The target is a bacterial HEAT repeat domain-containing protein.

Target sequence: MPFLFGKKKPVSENETFVALMQLARRDPDFREQISAILSMDDFHRKSALNSITDNMRMQNAPKDLVRAMESLADDAVAERALELIKNAK

Starting nanobody, numbered sequentially along the chain: QVQLVESGGGSVQAGGSLRLSCAASGQTSSISLYGWFRQAPGKEREGVAALNGDTGIAYYADSVKGRFTVSLDNAKNTVYLQMNSLKPEDTALYYCAAAREKRGPASLPESYDYWGQGTQVTVSA

Here is the predicted structure of the unmutated complex.
Amino acid sequence: MPFLFGKKKPVSENETFVALMQLARRDPDFREQISAILSMDDFHRKSALNSITDNMRMQNAPKDLVRAMESLADDAVAERALELIKNAK
Amino acid sequence: QVQLVESGGGSVQAGGSLRLSCAASGQTSSISLYGWFRQAPGKEREGVAALNGDTGIAYYADSVKGRFTVSLDNAKNTVYLQMNSLKPEDTALYYCAAAREKRGPASLPESYDYWGQGTQVTVSA
């Protein structure tokens, strides 16, 4: 999978989590929004992520950030992200 | 020094659509956050939608999710609010707002530095 921000760990999932965690730490609104999405059932989570990433593309958001958001459609990635966001308080 | 001018308000029947525009001028390159608010008579001003210009991530009030879309045209320094499937309860004076830095919740008016004059949206049954 394409990498978003990392230079030292070429594993796409680690770079995905780093990018998302950095954004969640800096933006409480994003942290609340993504926590709600990650708590949804699989169908609604995927639907919400599609809507968000479509809008991000239309706004010319950084491609790596869009890809990080898309990775949350995977159940294991979503579960891990939610746990890390809730523990980062 | 940023000036915001809203346009596109008007009257429409329920189920209709309107697109609001907010033209930003002045030192617009310093803006990180755009927001749309609305205020109905006798009610407090409430956040409707916001867009982080750096990340492209948008935020919506639950009452408008799936019906409203916020977007930014950087070339024109204009933020839009596309309002579809309008309801009588969407009737309000709509304001554009902007902030140089995100210093608080995007839904709160206190998070914004600059405000437009407002444009009226009226939705009849």

All structures and binding outcomes here are predictions from a modeled interface, not measurements.

## Round 1: positions 53 and 58

With valine in place of Gly53 and asparagine in place of Ala58, the binder was predicted to be a tighter partner for the target. Neither glycine nor valine made a lasting contact, and position 58 kept its backbone hydrogen bond to target Gln33, so these contacts did not explain the gain. Both CDR2 substitutions went into the reference, the best design so far.

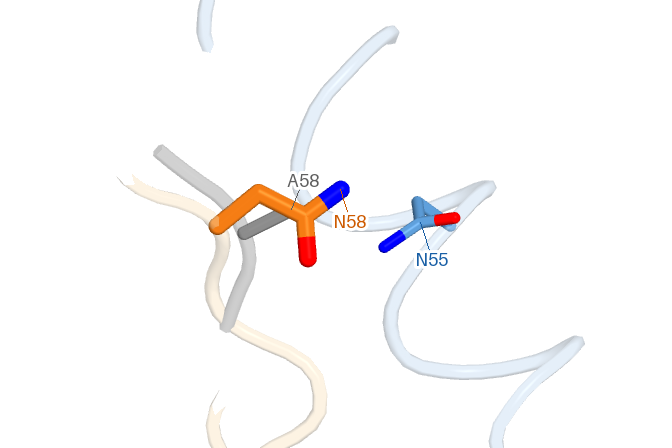
Asparagine in place of Ala58 beside target Asn55, with the old side chain gray, the new one orange and the target blue. Only one of the repeated predictions is pictured each time, with dashes for its possible hydrogen bonds; only those that persist from model to model count as bonds in the text.

## Round 2: position 105

For serine in place of Pro105, predicted binding improved on the reference. This CDR3 proline had only grazed target Asp29, whereas serine hydrogen-bonded to it. Proline has no donor to offer a carboxylate, so supplying one probably accounted for the gain. Ser105 was kept.

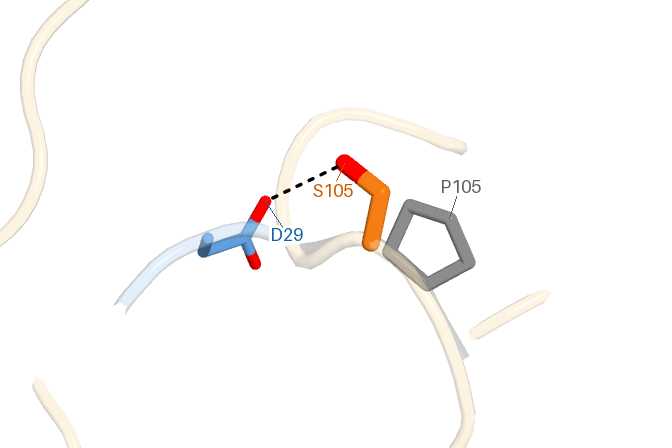
Serine in place of Pro105, with target Asp29.

## Round 3: positions 55, 58 and 104

When the binder received histidine in place of Thr55, glutamine in place of Asn58 and glutamate in place of Gly104, predicted affinity fell sharply. His55 reached target Leu23 as well as Leu65, and Gln58 added a hydrogen bond to target Asn55, but binder Gly56 lost its own backbone bond to that residue. Glu104 also brought negative charge near target Asp29. Either drawback may have outweighed the new contacts, and the reference stood.

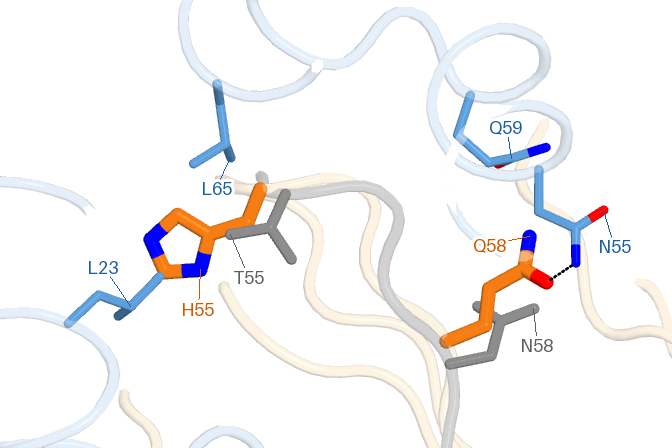
Histidine in place of Thr55 and glutamine in place of Asn58, with target Leu23, Asn55, Gln59 and Leu65.

## Round 4: position 106

The variant with lysine in place of Ala106 made a much weaker modeled interaction than the reference. Lys106 kept the backbone hydrogen bond to target Asp29 and formed salt bridges with Asp27 and Asp29. However, binder Lys102 lost its packing against both aspartates and its bridge to Asp29. The two lysines may have competed for one acidic patch. The substitution was dropped.

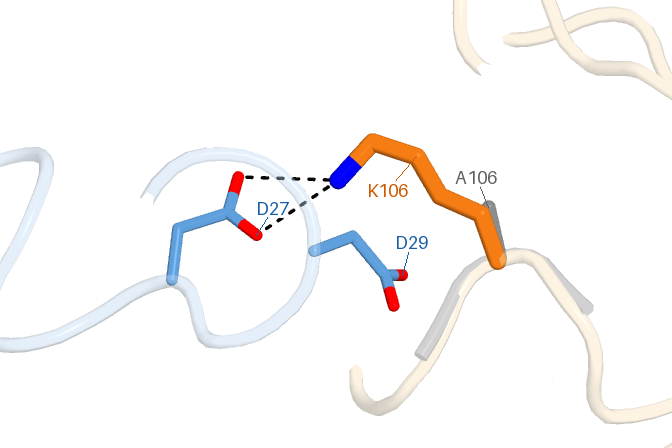
Lysine in place of Ala106, with target Asp27 and Asp29.

## Round 5: positions 51, 55 and 56

Given glutamate in place of Leu51, asparagine in place of Thr55 and serine in place of Gly56, the binder was predicted to be a far looser partner, and could not be placed reliably. In the reference, which stayed, Leu51 rested against target Gln59, Thr55 against Leu65, and the Gly56 backbone bonded to Asn55. More polar side chains may have spoiled that packing.

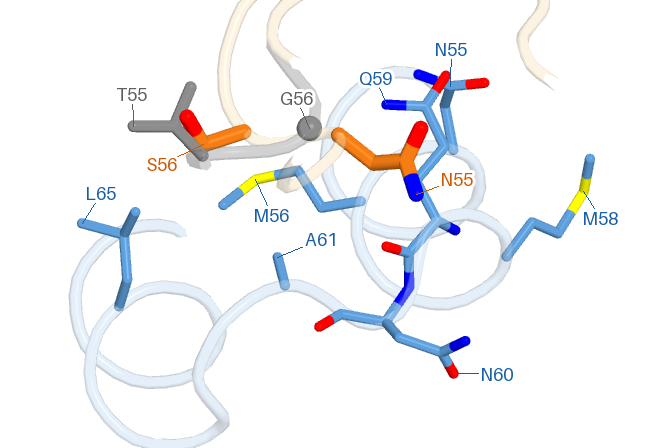
Serine in place of Gly56 and asparagine in place of Thr55, overlaid on the reference pose near target Asn55, Met56, Gln59 and Leu65.

## Round 6: positions 32 and 106

For lysine in place of both Ser32 and Ala106, predicted binding deteriorated severely. Binder Ser32, in CDR1, had made no stable contact, while Ala106 had bonded through its backbone to target Asp29. No dependable binding orientation emerged. Lys106 had already been costly alone in this background, so the role of Lys32 remained unclear. Neither was kept.

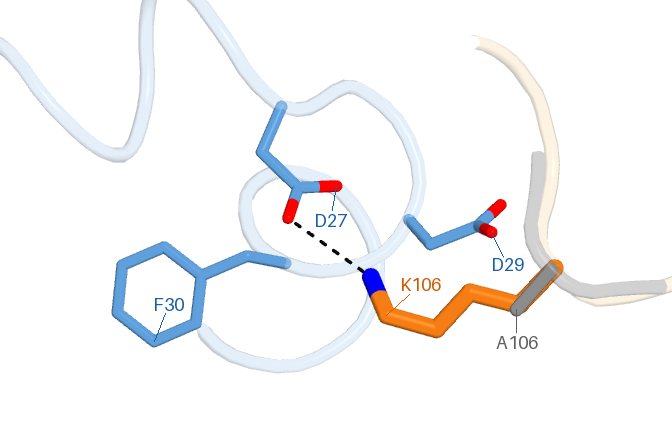
Lysine in place of Ala106, with target Asp27, Asp29 and Phe30.

## Round 7: position 52

When aspartate was put in place of Asn52, computed affinity dropped steeply and the binder's placement became uncertain. Asn52 had only brushed target Gln59, so lost contact hardly explained it. Extra negative charge facing an acidic target may have been unfavorable in this background. The reference was unchanged.

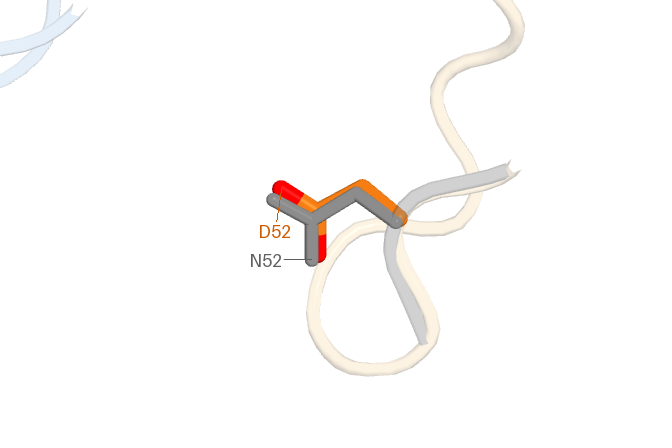
Aspartate in place of Asn52, overlaid on the reference pose, with no target residue close enough to draw.

## Round 8: positions 59, 105 and 106

With leucine in place of Tyr59, arginine in place of Ser105 and lysine in place of Ala106, the modeled interaction gained strength. Arg105 lay against target Pro28 and formed salt bridges with Asp29 and Glu32, a span suited to its long, charged side chain. Lys106 bridged target Asp27 and Asp29, while binder Lys102 let go of Asp27. The smaller Leu59 still touched target Asp29 and Gln33 but no longer Phe30.

Since Lys106 alone had hurt, its companions presumably accommodated it or outweighed its cost. All three entered the reference.

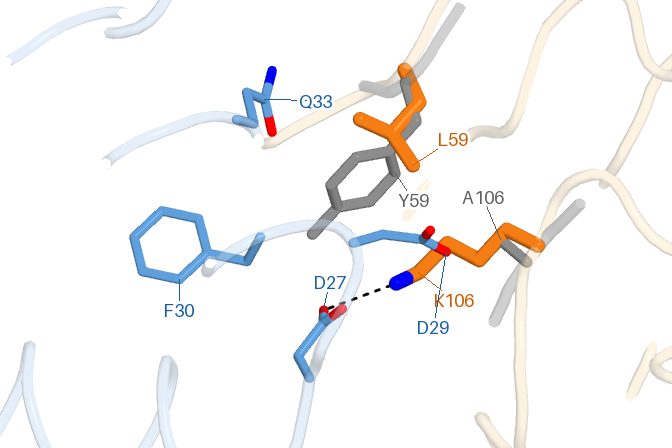
Leucine in place of Tyr59 and lysine in place of Ala106, with target Asp27, Asp29, Phe30 and Gln33.

## Round 9: positions 58 and 105

Threonine in place of Asn58 and serine in place of Arg105 made the binder a much looser predicted partner, with no trustworthy pose. Asn58 had hydrogen-bonded to target Gln59 and, through its backbone, Gln33. Serine had beaten proline at 105, but it cannot reproduce arginine's salt bridges, which plausibly contributed to the loss. Both substitutions were discarded.

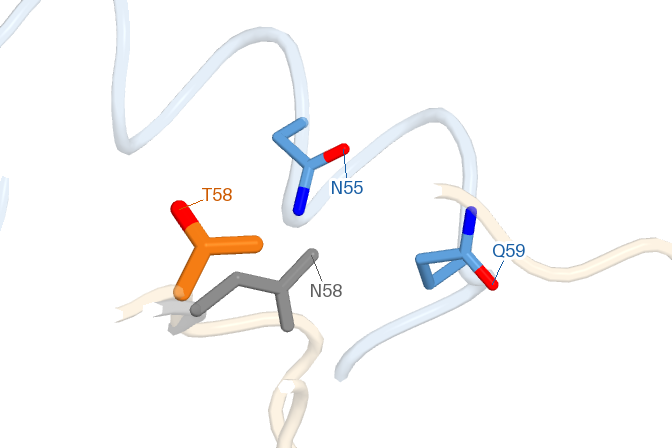
Threonine in place of Asn58, with target Asn55 and Gln59.

## Round 10: positions 57 and 105

For valine in place of Ile57 and tyrosine in place of Arg105, computed binding deteriorated greatly, and the reference stayed. Ile57 had nestled against target Phe30, Ile52 and Met56. Valine may have underfilled that hydrophobic patch, and tyrosine lacks the charge to pair with target Asp29 and Glu32. The complex was too uncertain to confirm either idea.

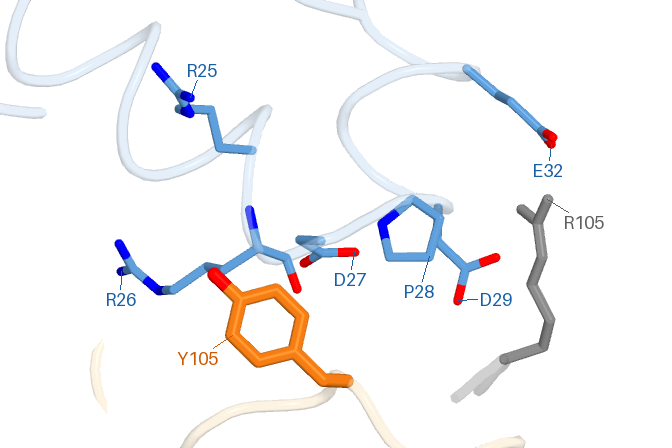
Tyrosine in place of Arg105, overlaid on the reference pose near target Asp27, Pro28, Asp29 and Glu32.

## Round 11: position 101

When arginine was put in place of Glu101, predicted affinity fell far below the reference, and the model settled on no clear arrangement. Glu101 had no persistent contact with the target, so the contacts gave no explanation, although an effect on the shape of CDR3 was possible. The variant was set aside.

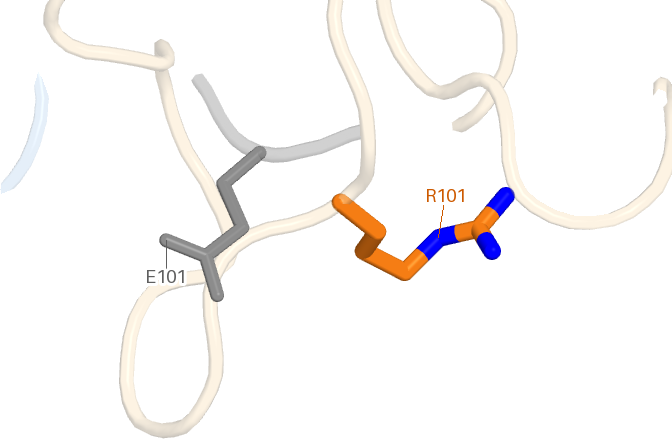
Arginine in place of Glu101, overlaid on the reference pose, with no target residue within drawing range.

## Round 12: positions 51, 52 and 101

The variant with serine in place of Leu51, aspartate in place of Asn52 and arginine in place of Glu101 made a stronger modeled interaction and became the reference. Ser51 only skimmed target Gln59, against which binder framework residue Leu72 now packed. Asp52 retained a backbone bond to Gln59 but sat near the like-charged target Asp27. Binder Leu59 lost its packing against Gln33, and Lys106 its bridge to Asp29.

These contacts did not readily explain a gain. Asp52 and Arg101 had each done badly alone, albeit in different references. Perhaps their opposite charge changes partly offset, or the smaller Ser51 let the loops settle.

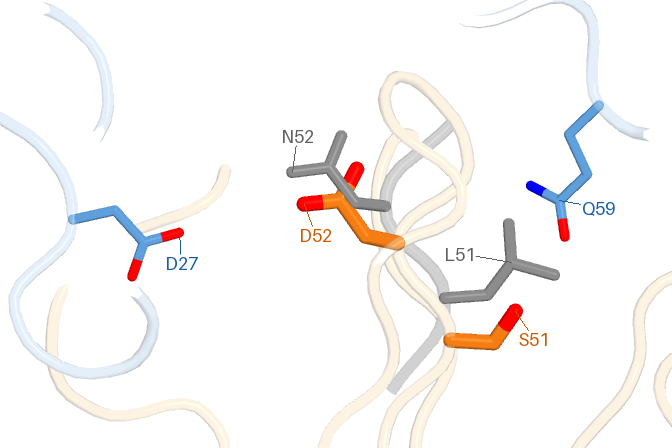
Aspartate in place of Asn52 and serine in place of Leu51, with target Asp27 and Gln59.

## Round 13: positions 55, 56 and 58

Carrying tyrosine in place of Thr55, aspartate in place of Gly56 and alanine in place of Asn58, the binder was predicted to be a far looser partner. The original residues had met target Leu65, Asn55 and Gln33 respectively, the latter two through backbone hydrogen bonds. Bulk at 55 and 56 may have disrupted this close approach, though there was no reliable structure to check. None was carried forward.

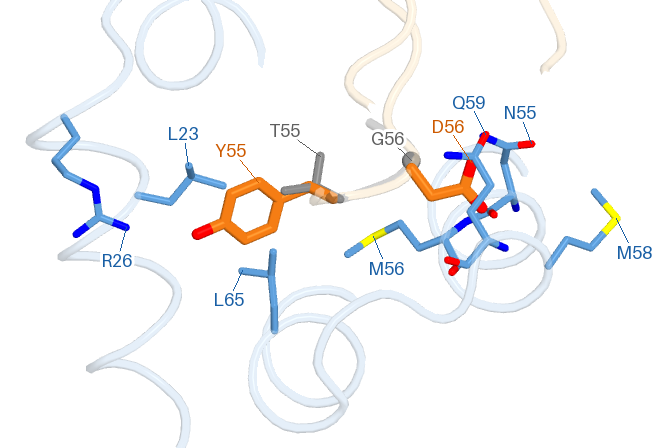
Tyrosine in place of Thr55 and aspartate in place of Gly56, overlaid on the reference pose near target Leu23, Asn55, Met56 and Leu65.

## Round 14: positions 59, 102 and 106

For tyrosine in place of both Leu59 and Lys102, plus alanine in place of Lys106, predicted binding worsened greatly. Tyr59 regained target Phe30 and Tyr102 hydrogen-bonded to target Asp27, but alanine gave up the salt bridge to Asp27. The binder also shifted, its Asp52 losing target Gln59 and its Ile57 losing target Ile52. The new neutral contacts apparently could not compensate, and the reference held.

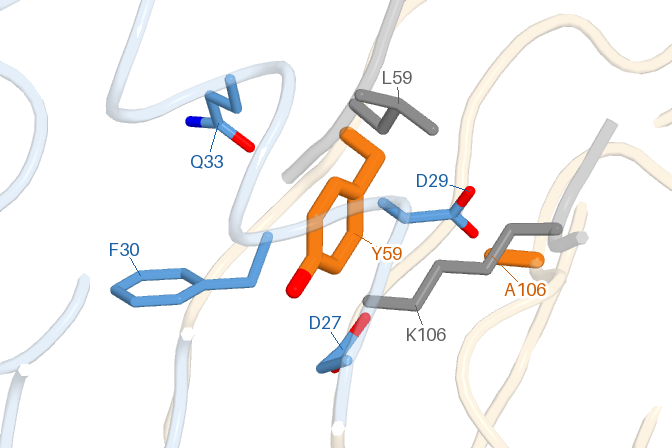
Tyrosine in place of Leu59 and alanine in place of Lys106, with target Asp27, Asp29, Phe30 and Gln33.

## Round 15: positions 51, 59 and 105

When the binder took lysine in place of Ser51, phenylalanine in place of Leu59 and glycine in place of Arg105, expected affinity plunged and no convincing complex emerged. Glycine has no side chain to replace arginine's contacts with target Pro28, Asp29 and Glu32. That was a likely cause, though larger residues facing target Gln59 and Asp29 could also have interfered. All three were dropped.

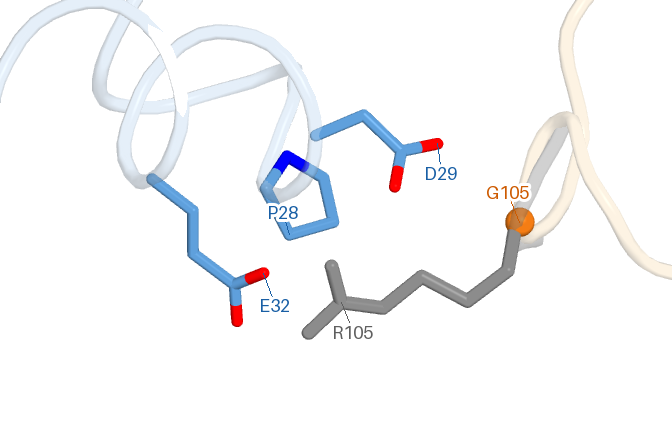
Glycine in place of Arg105, overlaid on the reference pose near target Pro28, Asp29 and Glu32.

## Round 16: positions 54, 56 and 105

With asparagine in place of Asp54, serine in place of Gly56 and lysine in place of Arg105, the modeled interaction lost strength, though less drastically. Lys105 kept both salt bridges but not the packing against target Pro28, and Asn54 stayed peripheral. Ser56 retained the backbone bond to target Asn55 and pressed against Met56 and Gln59, while binder Asp52 lost its bond to Gln59 and Ile57 lost target Ile52. Serine may have crowded CDR2, or arginine's shape may have mattered beyond its charge. The reference was retained.

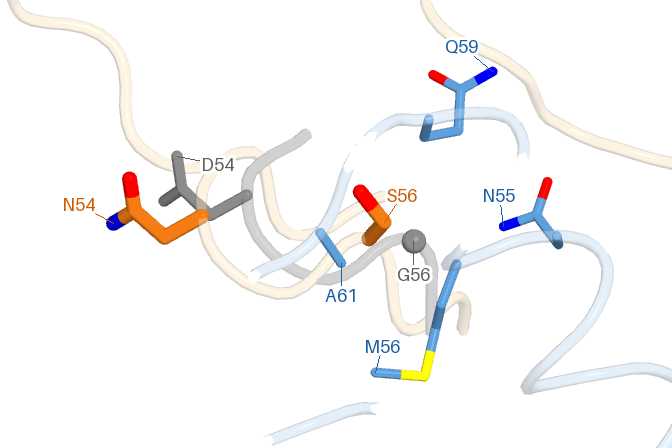
Serine in place of Gly56 and asparagine in place of Asp54, with target Asn55, Met56, Gln59 and Ala61.

## The resulting design

The best design came from round 12 and was predicted to bind far better than the start. It differed by Ser51, Asp52, Val53, Asn58, Leu59, Arg101, Arg105 and Lys106.

Final sequence: QVQLVESGGGSVQAGGSLRLSCAASGQTSSISLYGWFRQAPGKEREGVAASDVDTGINLYADSVKGRFTVSLDNAKNTVYLQMNSLKPEDTALYYCAAARRKRGRKSLPESYDYWGQGTQVTVSA

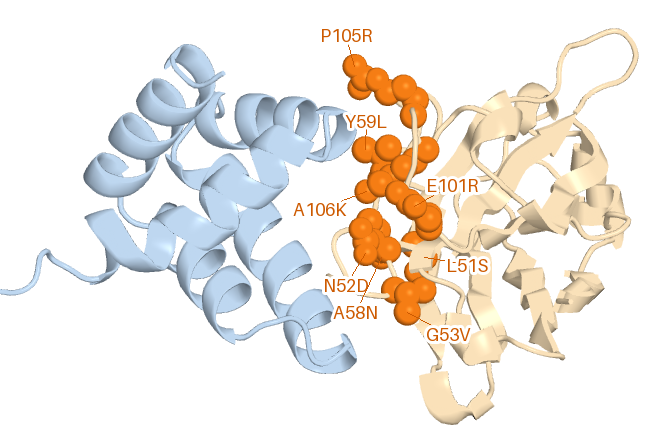
The whole final complex, with the target pale blue, the binder pale orange and the side chains that differ from the start as orange spheres.

The predictions favored long, positive CDR3 side chains facing the target's acidic patch: Arg105 against Pro28, Asp29 and Glu32, and Lys106 against Asp27 and Asp29. Every variant that replaced Arg105 did worse, although each carried other substitutions too.

In CDR2, they favored a hydrophobic Ile57 against target Phe30, Ile52 and Met56, a compact Thr55 against Leu65, and glycine at 56. Binder Leu59 and Leu72 added packing against target Asp29 and Gln59. Backbone hydrogen bonds ran from binder positions 52 and 53 to target Gln59, from 56 to Asn55 and from 58 to Gln33, suggesting that loop shape mattered alongside side-chain chemistry.

On the evidence of combined substitutions, the predictions argued against enlarging positions 55 and 56, shortening Ile57 or removing the positive charges at 105 and 106. They also discouraged adding charge without regard to its neighbors: Lys106, Asp52 and Arg101 each weakened predicted binding alone and reached the best design only in combinations.